# Tuning a minibinder against a nucleotidyl transferase domain

The target was a polymerase nucleotidyl transferase domain-containing protein from Jiella endophytica, and the sequence may cover just one domain. The site spanned strands, neighbouring helices and loops, mixing exposed hydrophobic residues with polar and acidic ones. All structures and outcomes here were computed, not measured, so real binding may differ.

Target sequence: MSETRRDPGPMGRSRRNAPIHGLSGLQETPIFCGERERRAMSVVTISERKMREASRRSAAAARVAARLRDYARREGGRFVLFGSAARGTMDHKSDLDVLVDFPIAREHEAFAYLEEACRLEGLDLDALTFRTMSTDFLERNARDLQVLA

Starting minibinder: MGYRMYLALIELFKDASPELYEKGKDILLKYFFKYKAMKKKGPLSEEEKEAHFQEFLAELRRLLEEAAQ

Predicted structure:
């Protein structure tokens, strides 16, 4: 009596996207693959991993931003995004850049919340306080600030 | 990167004078962006992170020494 098997089979879904077919020349032409062609294929694969990580960081930043906005509404303050996340240009190495703008008595708790939100998402964080920003910095970067409140 | 210690040090300047506080904030921003540029070149070792903090402290110390003149 043959065994009953349910989806997903070991390679069922992978067969439609079989990594040895399509544009992946590494698997389809091993006997013709020169050193230049192998290096070119390696560059494409590296680029795909970088783009995937950039997308992961961007999505994580959006989820953190939503949590920060909710916290600020509850607790009476704000977070301000700047840098690549605020511009929508995060790459595979981008940190989340945040200014904390809460009354001093609640600043420590706001930092702790921000740090935990980033930790849960595996997102690198660079955080400063809004009150330590120079007027010149704020004026030069006003268009690239995103208030979360 | 936790900048809380950097920030705490700048807040000590707040009571000294408004001029020192502004200069301290400029030094903080200088080192914040220096650190970001270093990270783009690759992961930082603990020694590199410590060196960065010590350079920041040295610049703050020089600022205070000049103000005491």
């Amino acid at each position: 009596m043959s065994e009953t098997r349910r989806d997903p089979g070991p390679m069922g879904r992978s067969r439609r996207n079989a990594p040895i077919h399509g544009l992946s020349g590494l698997q389809e032409t091993p006997i013709f693959c020169g050193e230049r062609e192998r290096r070119a294929m390696s560059v494409v694969t590296i680029s795909e991993r970088k783009m995937r990580e950039a997308s992961r960081r961007s999505a994580a930043a959006a989820r953190v931003a939503a949590r920060l906005r909710d916290y600020a509404r509850r607790e009476g303050g704000r977070f301000v995004l700047f840098g690549s996340a605020a511009r929508g240009t995060m790459d595979h190495k981008s940190d989340l850049d945040v200014l904390v703008d809460f009354p001093i008595a609640r600043e420590h708790e706001a930092f702790a919340y921000l740090e935990e939100a980033c930790r849960l998402e595996g997102l690198d964080l660079d955080a400063l306080t809004f009150r330590t920003m120079s007027t010149d910095f704020l004026e030069r970067n006003a268009r690239d600030l995103q208030v979360l409140a | 990167m936790g900048y809380r210690m950097y920030l705490a040090l700048i807040e000590l300047f707040k009571d000294a004078s408004p001029e020192l506080y502004e200069k301290g904030k400029d030094i903080l921003l200088k080192y914040f962006f220096k650190y970001k540029a270093m990270k783009k070149k690759g992961p930082l070792s603990e020694e590199e992170k410590e060196a960065h903090f010590q350079e920041f402290l040295a610049e703050l110390r020089r600022l205070l020494e000049e103000a005491a003149q």

The binder met the target with two helices. Each round was compared with the working design, the best up to that point. Mutations were always in the 69-residue binder, and residues numbered above 69 belong to the target.

## 1. Positions 3, 4 and 39

Y to F at position 3, R to L at 4 and K to H at 39 reduced predicted binding. Y3 had rested against target D126 and L128, while R4 had paired with E115, and K39 with D95 and D126. The variant could not be placed reliably, possibly because those salt bridges were removed.

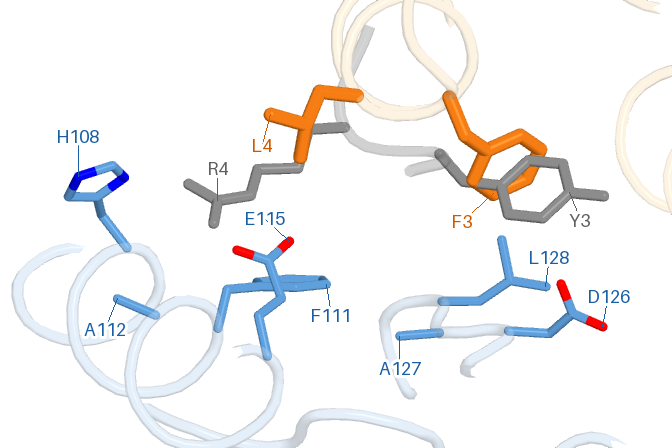
R4L and Y3F overlaid on the earlier pose near target H108, F111, E115 and L128, with old side chains gray, new ones orange and target residues blue. Here and below, any dashes link polar atoms that lie close in one sampled model; the text follows the consensus of the predictions, so the two can differ.

## 2. Positions 2 and 29

G to A at position 2 with L to I at 29 made a poorer predicted binder. G2 had no consistent contact, whereas L29 had leaned on target M133 and S134. The variant's placement was too uncertain to show why.

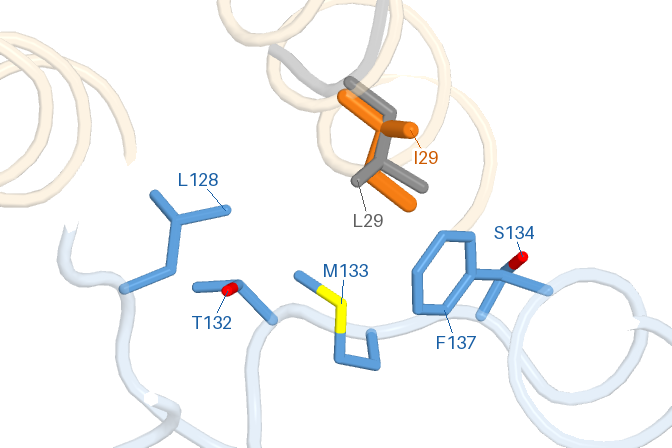
L29I beside target T132, M133 and S134.

## 3. Positions 14 and 29

With K to G at position 14 and L to V at 29, predicted affinity increased greatly. Loop position 14 stayed off the target, and V29 only grazed T132 and M133. The binder shifted: R4 left target H108 and F111, Y3 moved from L128 to F111, Y6 reached T129, and K25 hydrogen-bonded to the R131 backbone. A smaller side chain or a more flexible loop may have allowed this reseating. Both mutations entered the working design.

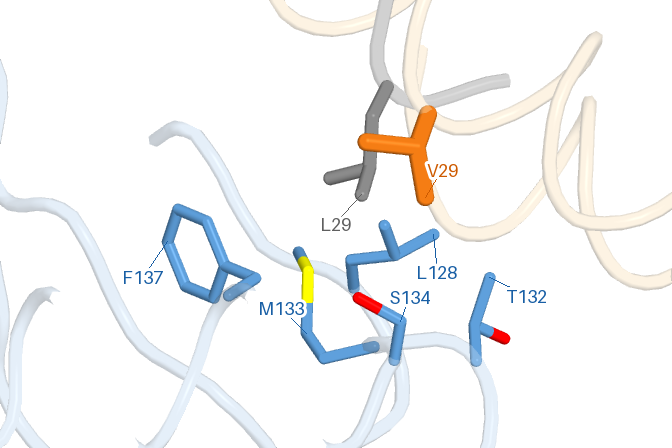
L29V near target T132, M133 and F137.

## 4. Positions 29 and 39

V to D at position 29 and K to N at 39 sharply reduced predicted binding, leaving no dependable pose. Aspartate put a charge where valine had brushed target M133, and asparagine could not replace the salt bridges to D95 and D126. Either could have been costly.

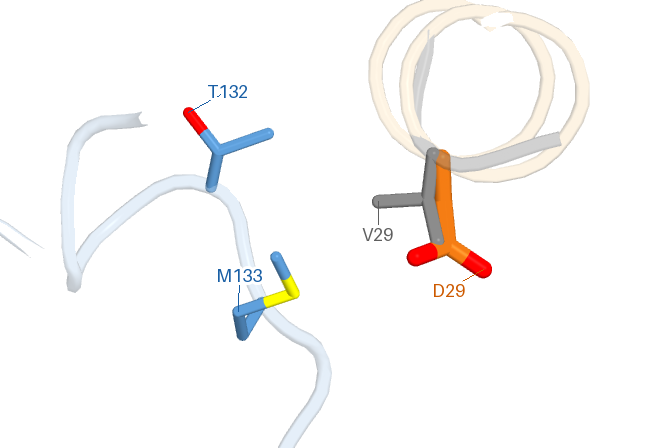
V29D overlaid on the earlier pose beside target T132 and M133.

## 5. Positions 3, 6 and 40

Y to R at position 3, Y to E at 6 and K to R at 40 improved predicted binding. R3 gave up tyrosine's hydrogen bonds to target H108 and A127, stayed against F111 and bonded to T129. E6 left E107 and R131 to lie along L128, T129 and T132, hydrogen-bonding to both the backbone and side chain of T129.

On the second helix, K40 had only skimmed target K93, but R40 bonded to its backbone and formed a salt bridge with D91. Binder E22 also gained hydrogen bonds to T135. The credit could not be divided, and all three mutations were carried forward.

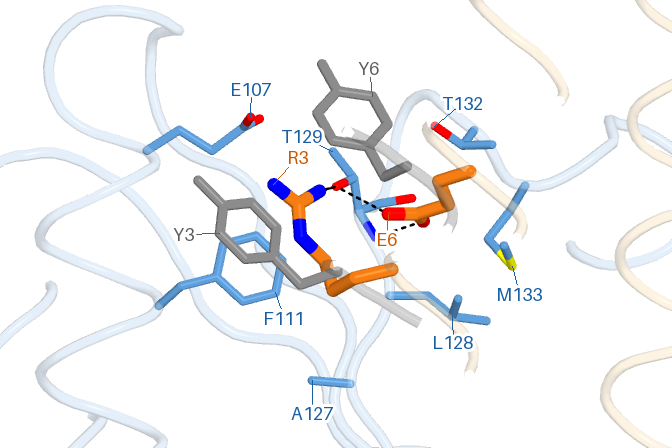
Y6E and Y3R among target F111, L128, T129 and T132.

## 6. Positions 3 and 6

R to Y at position 3 plus E to I at 6 gave a much poorer predicted binder. Both new side chains kept the old packing, but neither hydrogen-bonded to target T129, and binder E22 lost its bonds to T135. Covering this surface was apparently not enough.

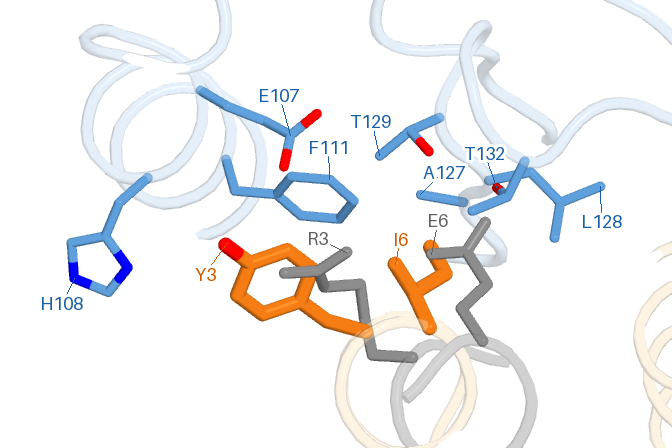
E6I and R3Y near target F111, L128 and T129.

## 7. Positions 25 and 40

Predicted affinity decreased with K to Q at position 25 and R to K at 40. K25 had stretched across target T132, M133 and S134 and bonded to the R131 backbone, whereas Q25 made only glancing contact. K40 kept arginine's polar interactions, so position 25 seemed the likelier cause, though the bonds from binder E22 and D26 also disappeared.

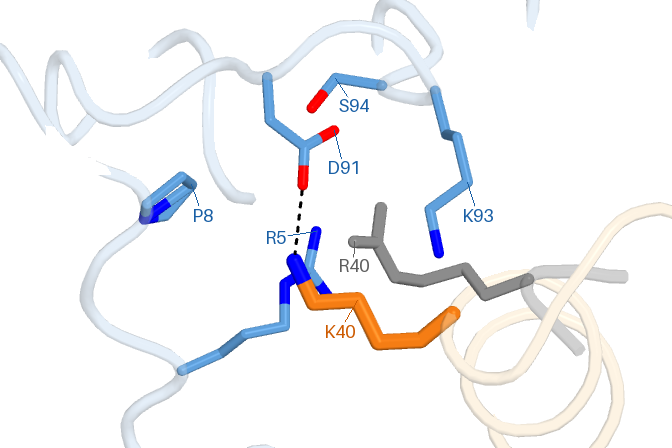
R40K beside target D91, K93 and S94.

## 8. Positions 6 and 22

After E to A at position 6 and E to H at 22, predicted binding was greatly reduced. A6 reached only target T132, and H22 hovered near T135 without glutamate's hydrogen bonds. New contacts from binder R3, L9 and I10 evidently did not compensate.

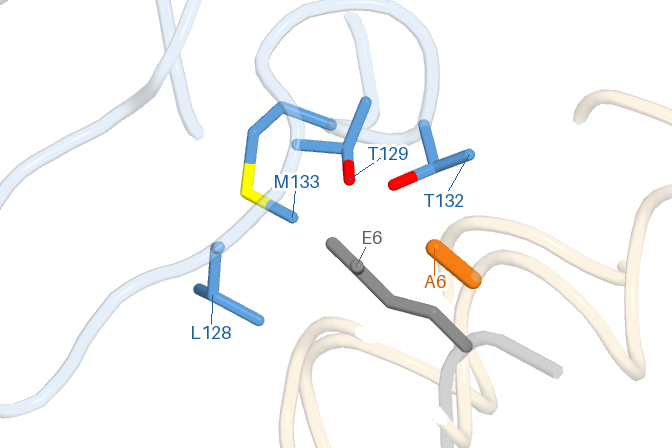
E6A near target L128, T129 and T132.

## 9. Positions 6 and 22

E to M at position 6 and E to R at 22 lowered predicted affinity steeply. Methionine, similar in length to glutamate, touched target T129 and T132 but made no hydrogen bonds, suggesting that reach alone was insufficient. R22 also lost hold of T135.

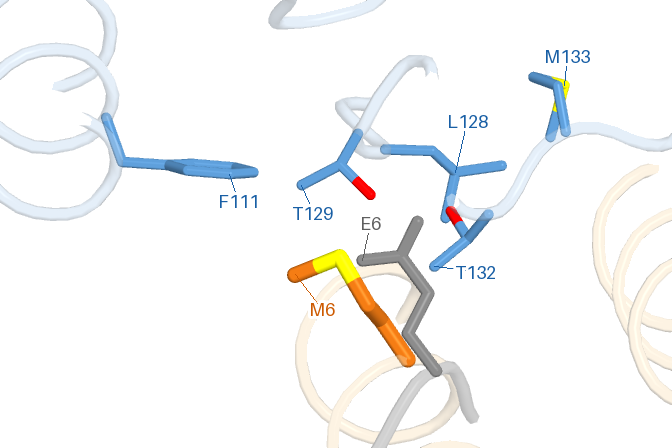
E6M beside target L128, T129 and T132.

## 10. Positions 9, 22 and 32

Combining L to E at position 9, E to R at 22 and F to G at 32 produced a far poorer predicted binder, with an uncertain pose. L9 had no regular contact, but E22 had held target T135 and F32 had covered D126 and L128. Glycine removed that ring and may also have weakened the helix.

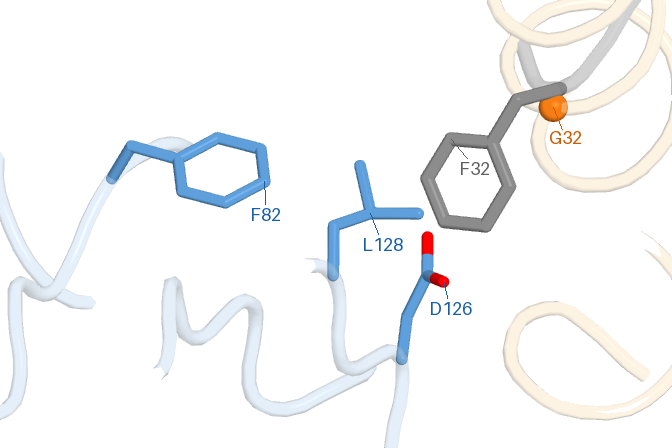
F32G facing target F82, D126 and L128.

## 11. Positions 6 and 36

E to L at position 6 with K to G at 36 reduced predicted binding severely, and no reliable arrangement emerged. Leucine could not reproduce the hydrogen bonds to target T129, nor glycine the salt bridges to D97 and D126, so both helices presumably lost an anchor.

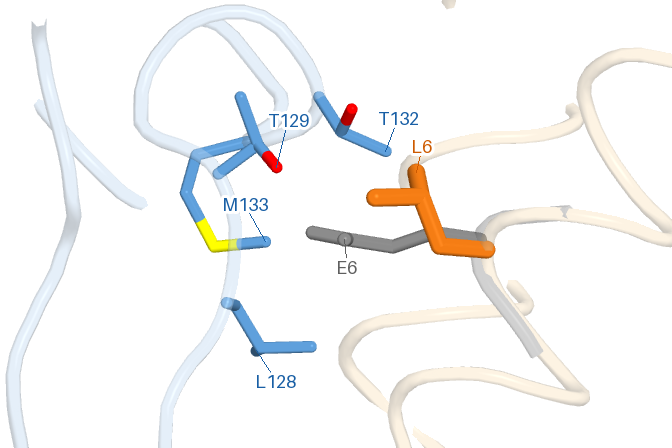
E6L overlaid on the earlier pose near target L128, T129 and T132.

## 12. Positions 3 and 6

With R to N at position 3 and E to Q at 6, predicted affinity decreased. N3 still met target F111 but no longer bonded to T129. Q6 kept the bond to the T129 side chain while losing its backbone and L128. A neutral amide may be a weaker partner for that backbone than a carboxylate.

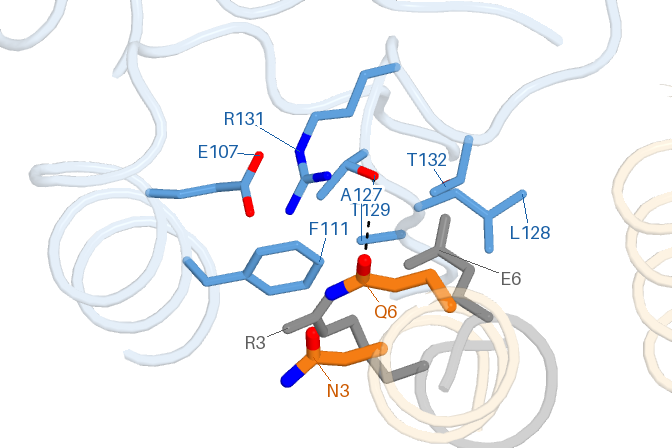
E6Q and R3N around target F111, L128 and T129.

## 13. Positions 3 and 32

R to F at position 3 and F to H at 32 made a markedly poorer predicted binder. F3 lost target F111 and T129 and merely brushed A127. The smaller, more polar H32 kept L128 but lost D126. Both changes thinned the contact with this strand.

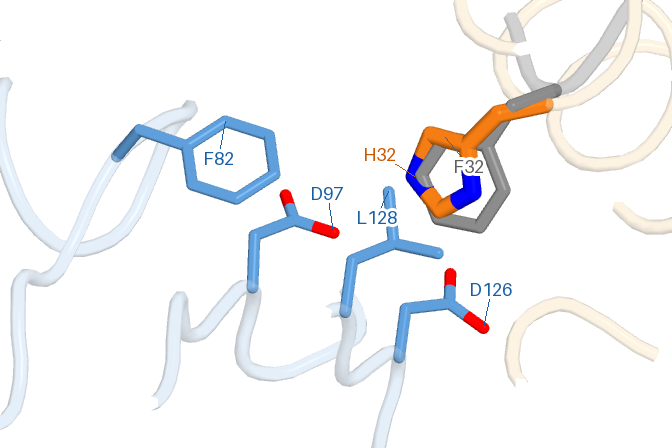
F32H near target F82, D126 and L128.

## 14. Positions 22, 32 and 33

Predicted binding was reduced by E to G at position 22, F to M at 32 and F to L at 33. M32 traded target D126 for F82 and F137 while keeping L128. However, L33 fell away from F82 and F137, and G22 from T135, which may have outweighed methionine's new packing.

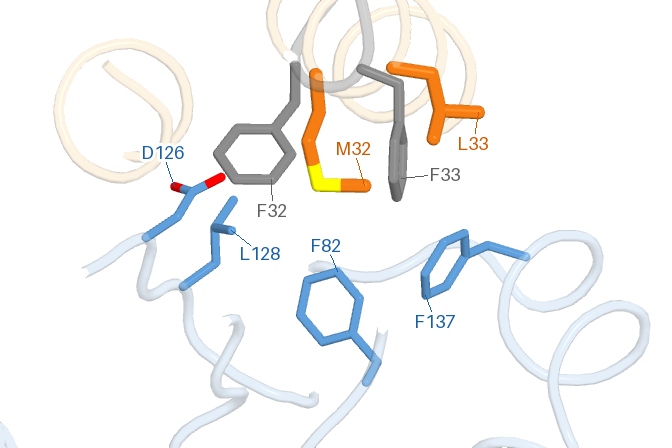
F32M and F33L facing target F82, L128 and F137.

## 15. Positions 6 and 32

E to T at position 6 and F to Y at 32 decreased predicted affinity. T6 hydrogen-bonded to target T132 instead of T129 and no longer reached L128. Y32 kept phenylalanine's contacts and added F82, pointing tentatively to position 6, although the extra hydroxyl could have carried its own cost.

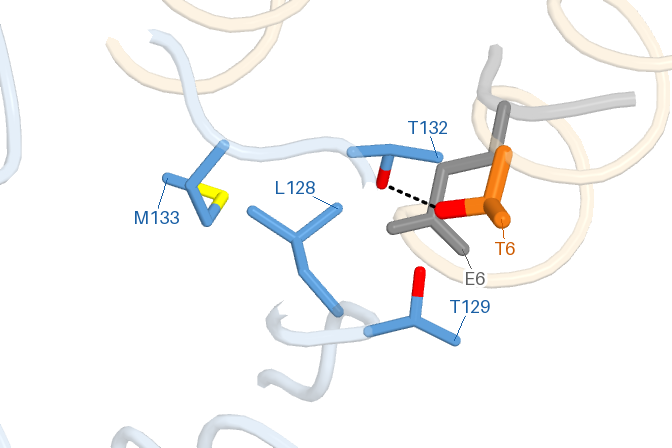
E6T beside target T129 and T132.

## 16. Positions 26 and 40

D to Y at position 26 and R to E at 40 left predicted binding essentially unchanged, and neither was kept. Both positions disengaged, giving up target S134, D91 and K93, and binder E22 let go of T135. Relief of the repulsion between binder D26 and target D136, or new contacts from R3, L28 and F33, may have offset this.

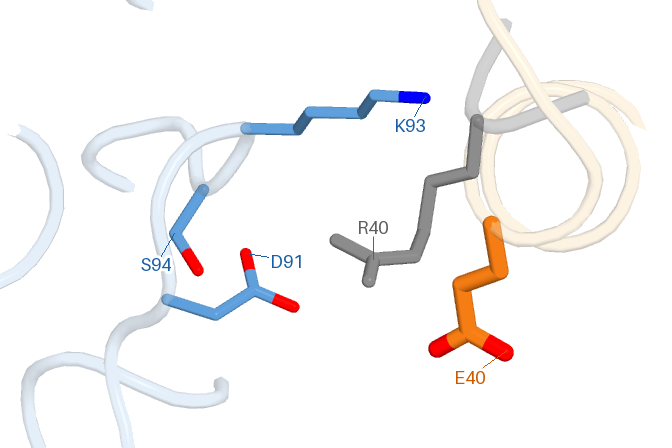
R40E near target D91, K93 and S94.

## 17. Positions 6 and 33

E to Y at position 6 with F to Y at 33 yielded a poorer predicted binder. Y6 touched target F111, T129 and T132, but hydrogen-bonded to E107 instead of T129. Y33 kept F137 and lost F82, and binder K25 lost its bond to the R131 backbone.

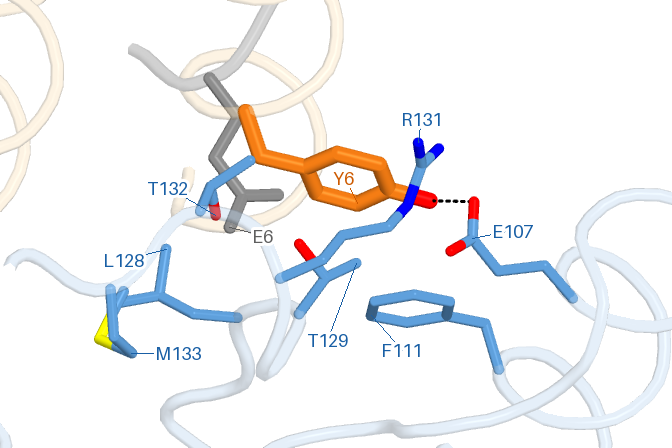
E6Y among target E107, F111, T129 and T132.

## 18. Positions 9 and 22

L to V at position 9 and E to D at 22 made no real difference to predicted affinity, so the working design stood. Position 9 remained out of contact, and D22 preserved the hydrogen bonds to target T135. Either acid seemed able to serve there.

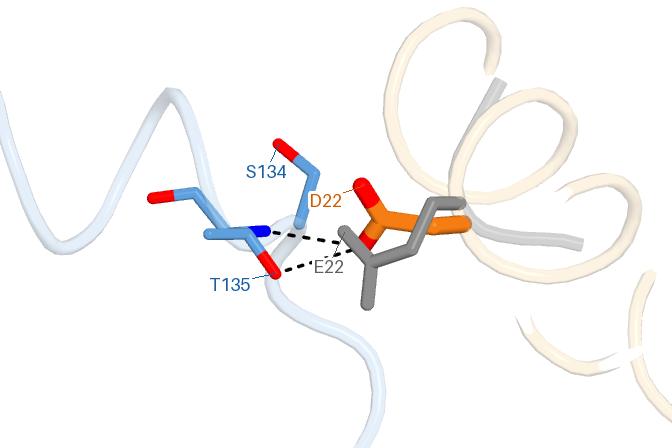
E22D beside target S134 and T135.

## 19. Positions 6 and 33

E to D at position 6 and F to Y at 33 improved predicted binding, and both were adopted. D6 kept glutamate's packing and its bond to the target T129 backbone, while its other hydrogen bond moved to T132. Binder L9 and I10 settled against T132, and Y33 again kept F137 but not F82. Since round 17 also had Y33, aspartate was favored over tyrosine at position 6, though its advantage over glutamate was not isolated.

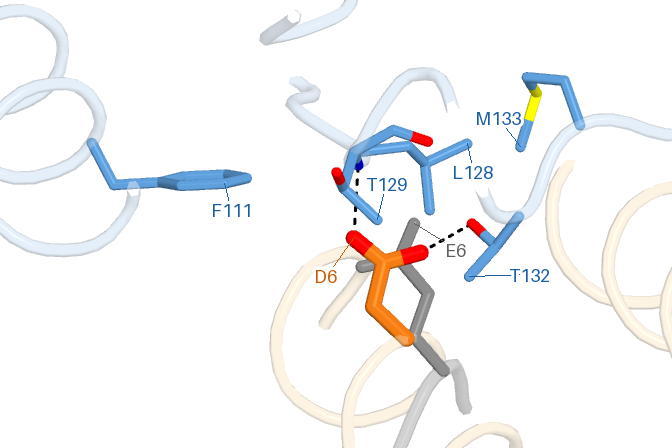
E6D against target L128, T129 and T132.

## The resulting design

Round 19 gave the best design overall, a far better predicted binder than the start, with a confidently modelled interface. It carried R3, D6, G14, V29, Y33 and R40.

Final sequence: MGRRMDLALIELFGDASPELYEKGKDILVKYFYKYKAMKRKGPLSEEEKEAHFQEFLAELRRLLEEAAQ

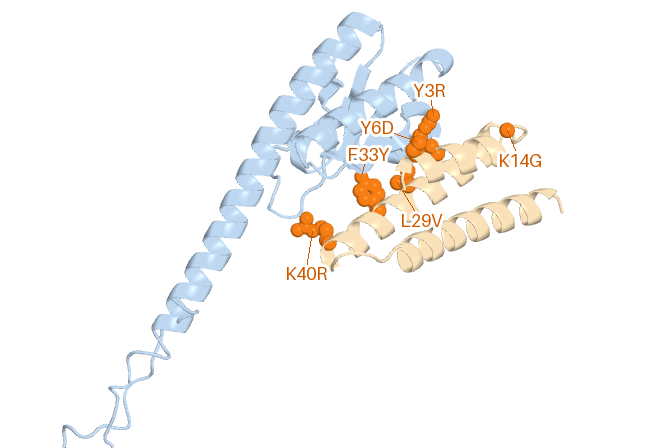
The final complex, with the target pale blue, the binder pale orange and side chains that differ from the start as orange spheres.

## What this target wants from a binder

The predictions most consistently favored a carboxylate at binder position 6, bonded to the target T129 backbone and lying against L128 and T132. Every variant that replaced it with a neutral residue fared worse, though always alongside another mutation. Nearby, they favored R3 against target F111.

On the second helix, the modelled interface favored K25 across target T132 to S134, a small hydrophobic V29 by M133, F32 over L128 and an aromatic residue at 33 against F137. K36 and K39 complemented the acidic patch of D95, D97 and D126. An acid at 22 suited T135, and R40 suited D91, but both sets of contacts could be lost without a net predicted cost.

Mostly on the evidence of combined mutations, the predictions argued against hydrophobic residues at 6, an acid at 29, smaller side chains at 32, and removing the lysines at 25, 36 or 39.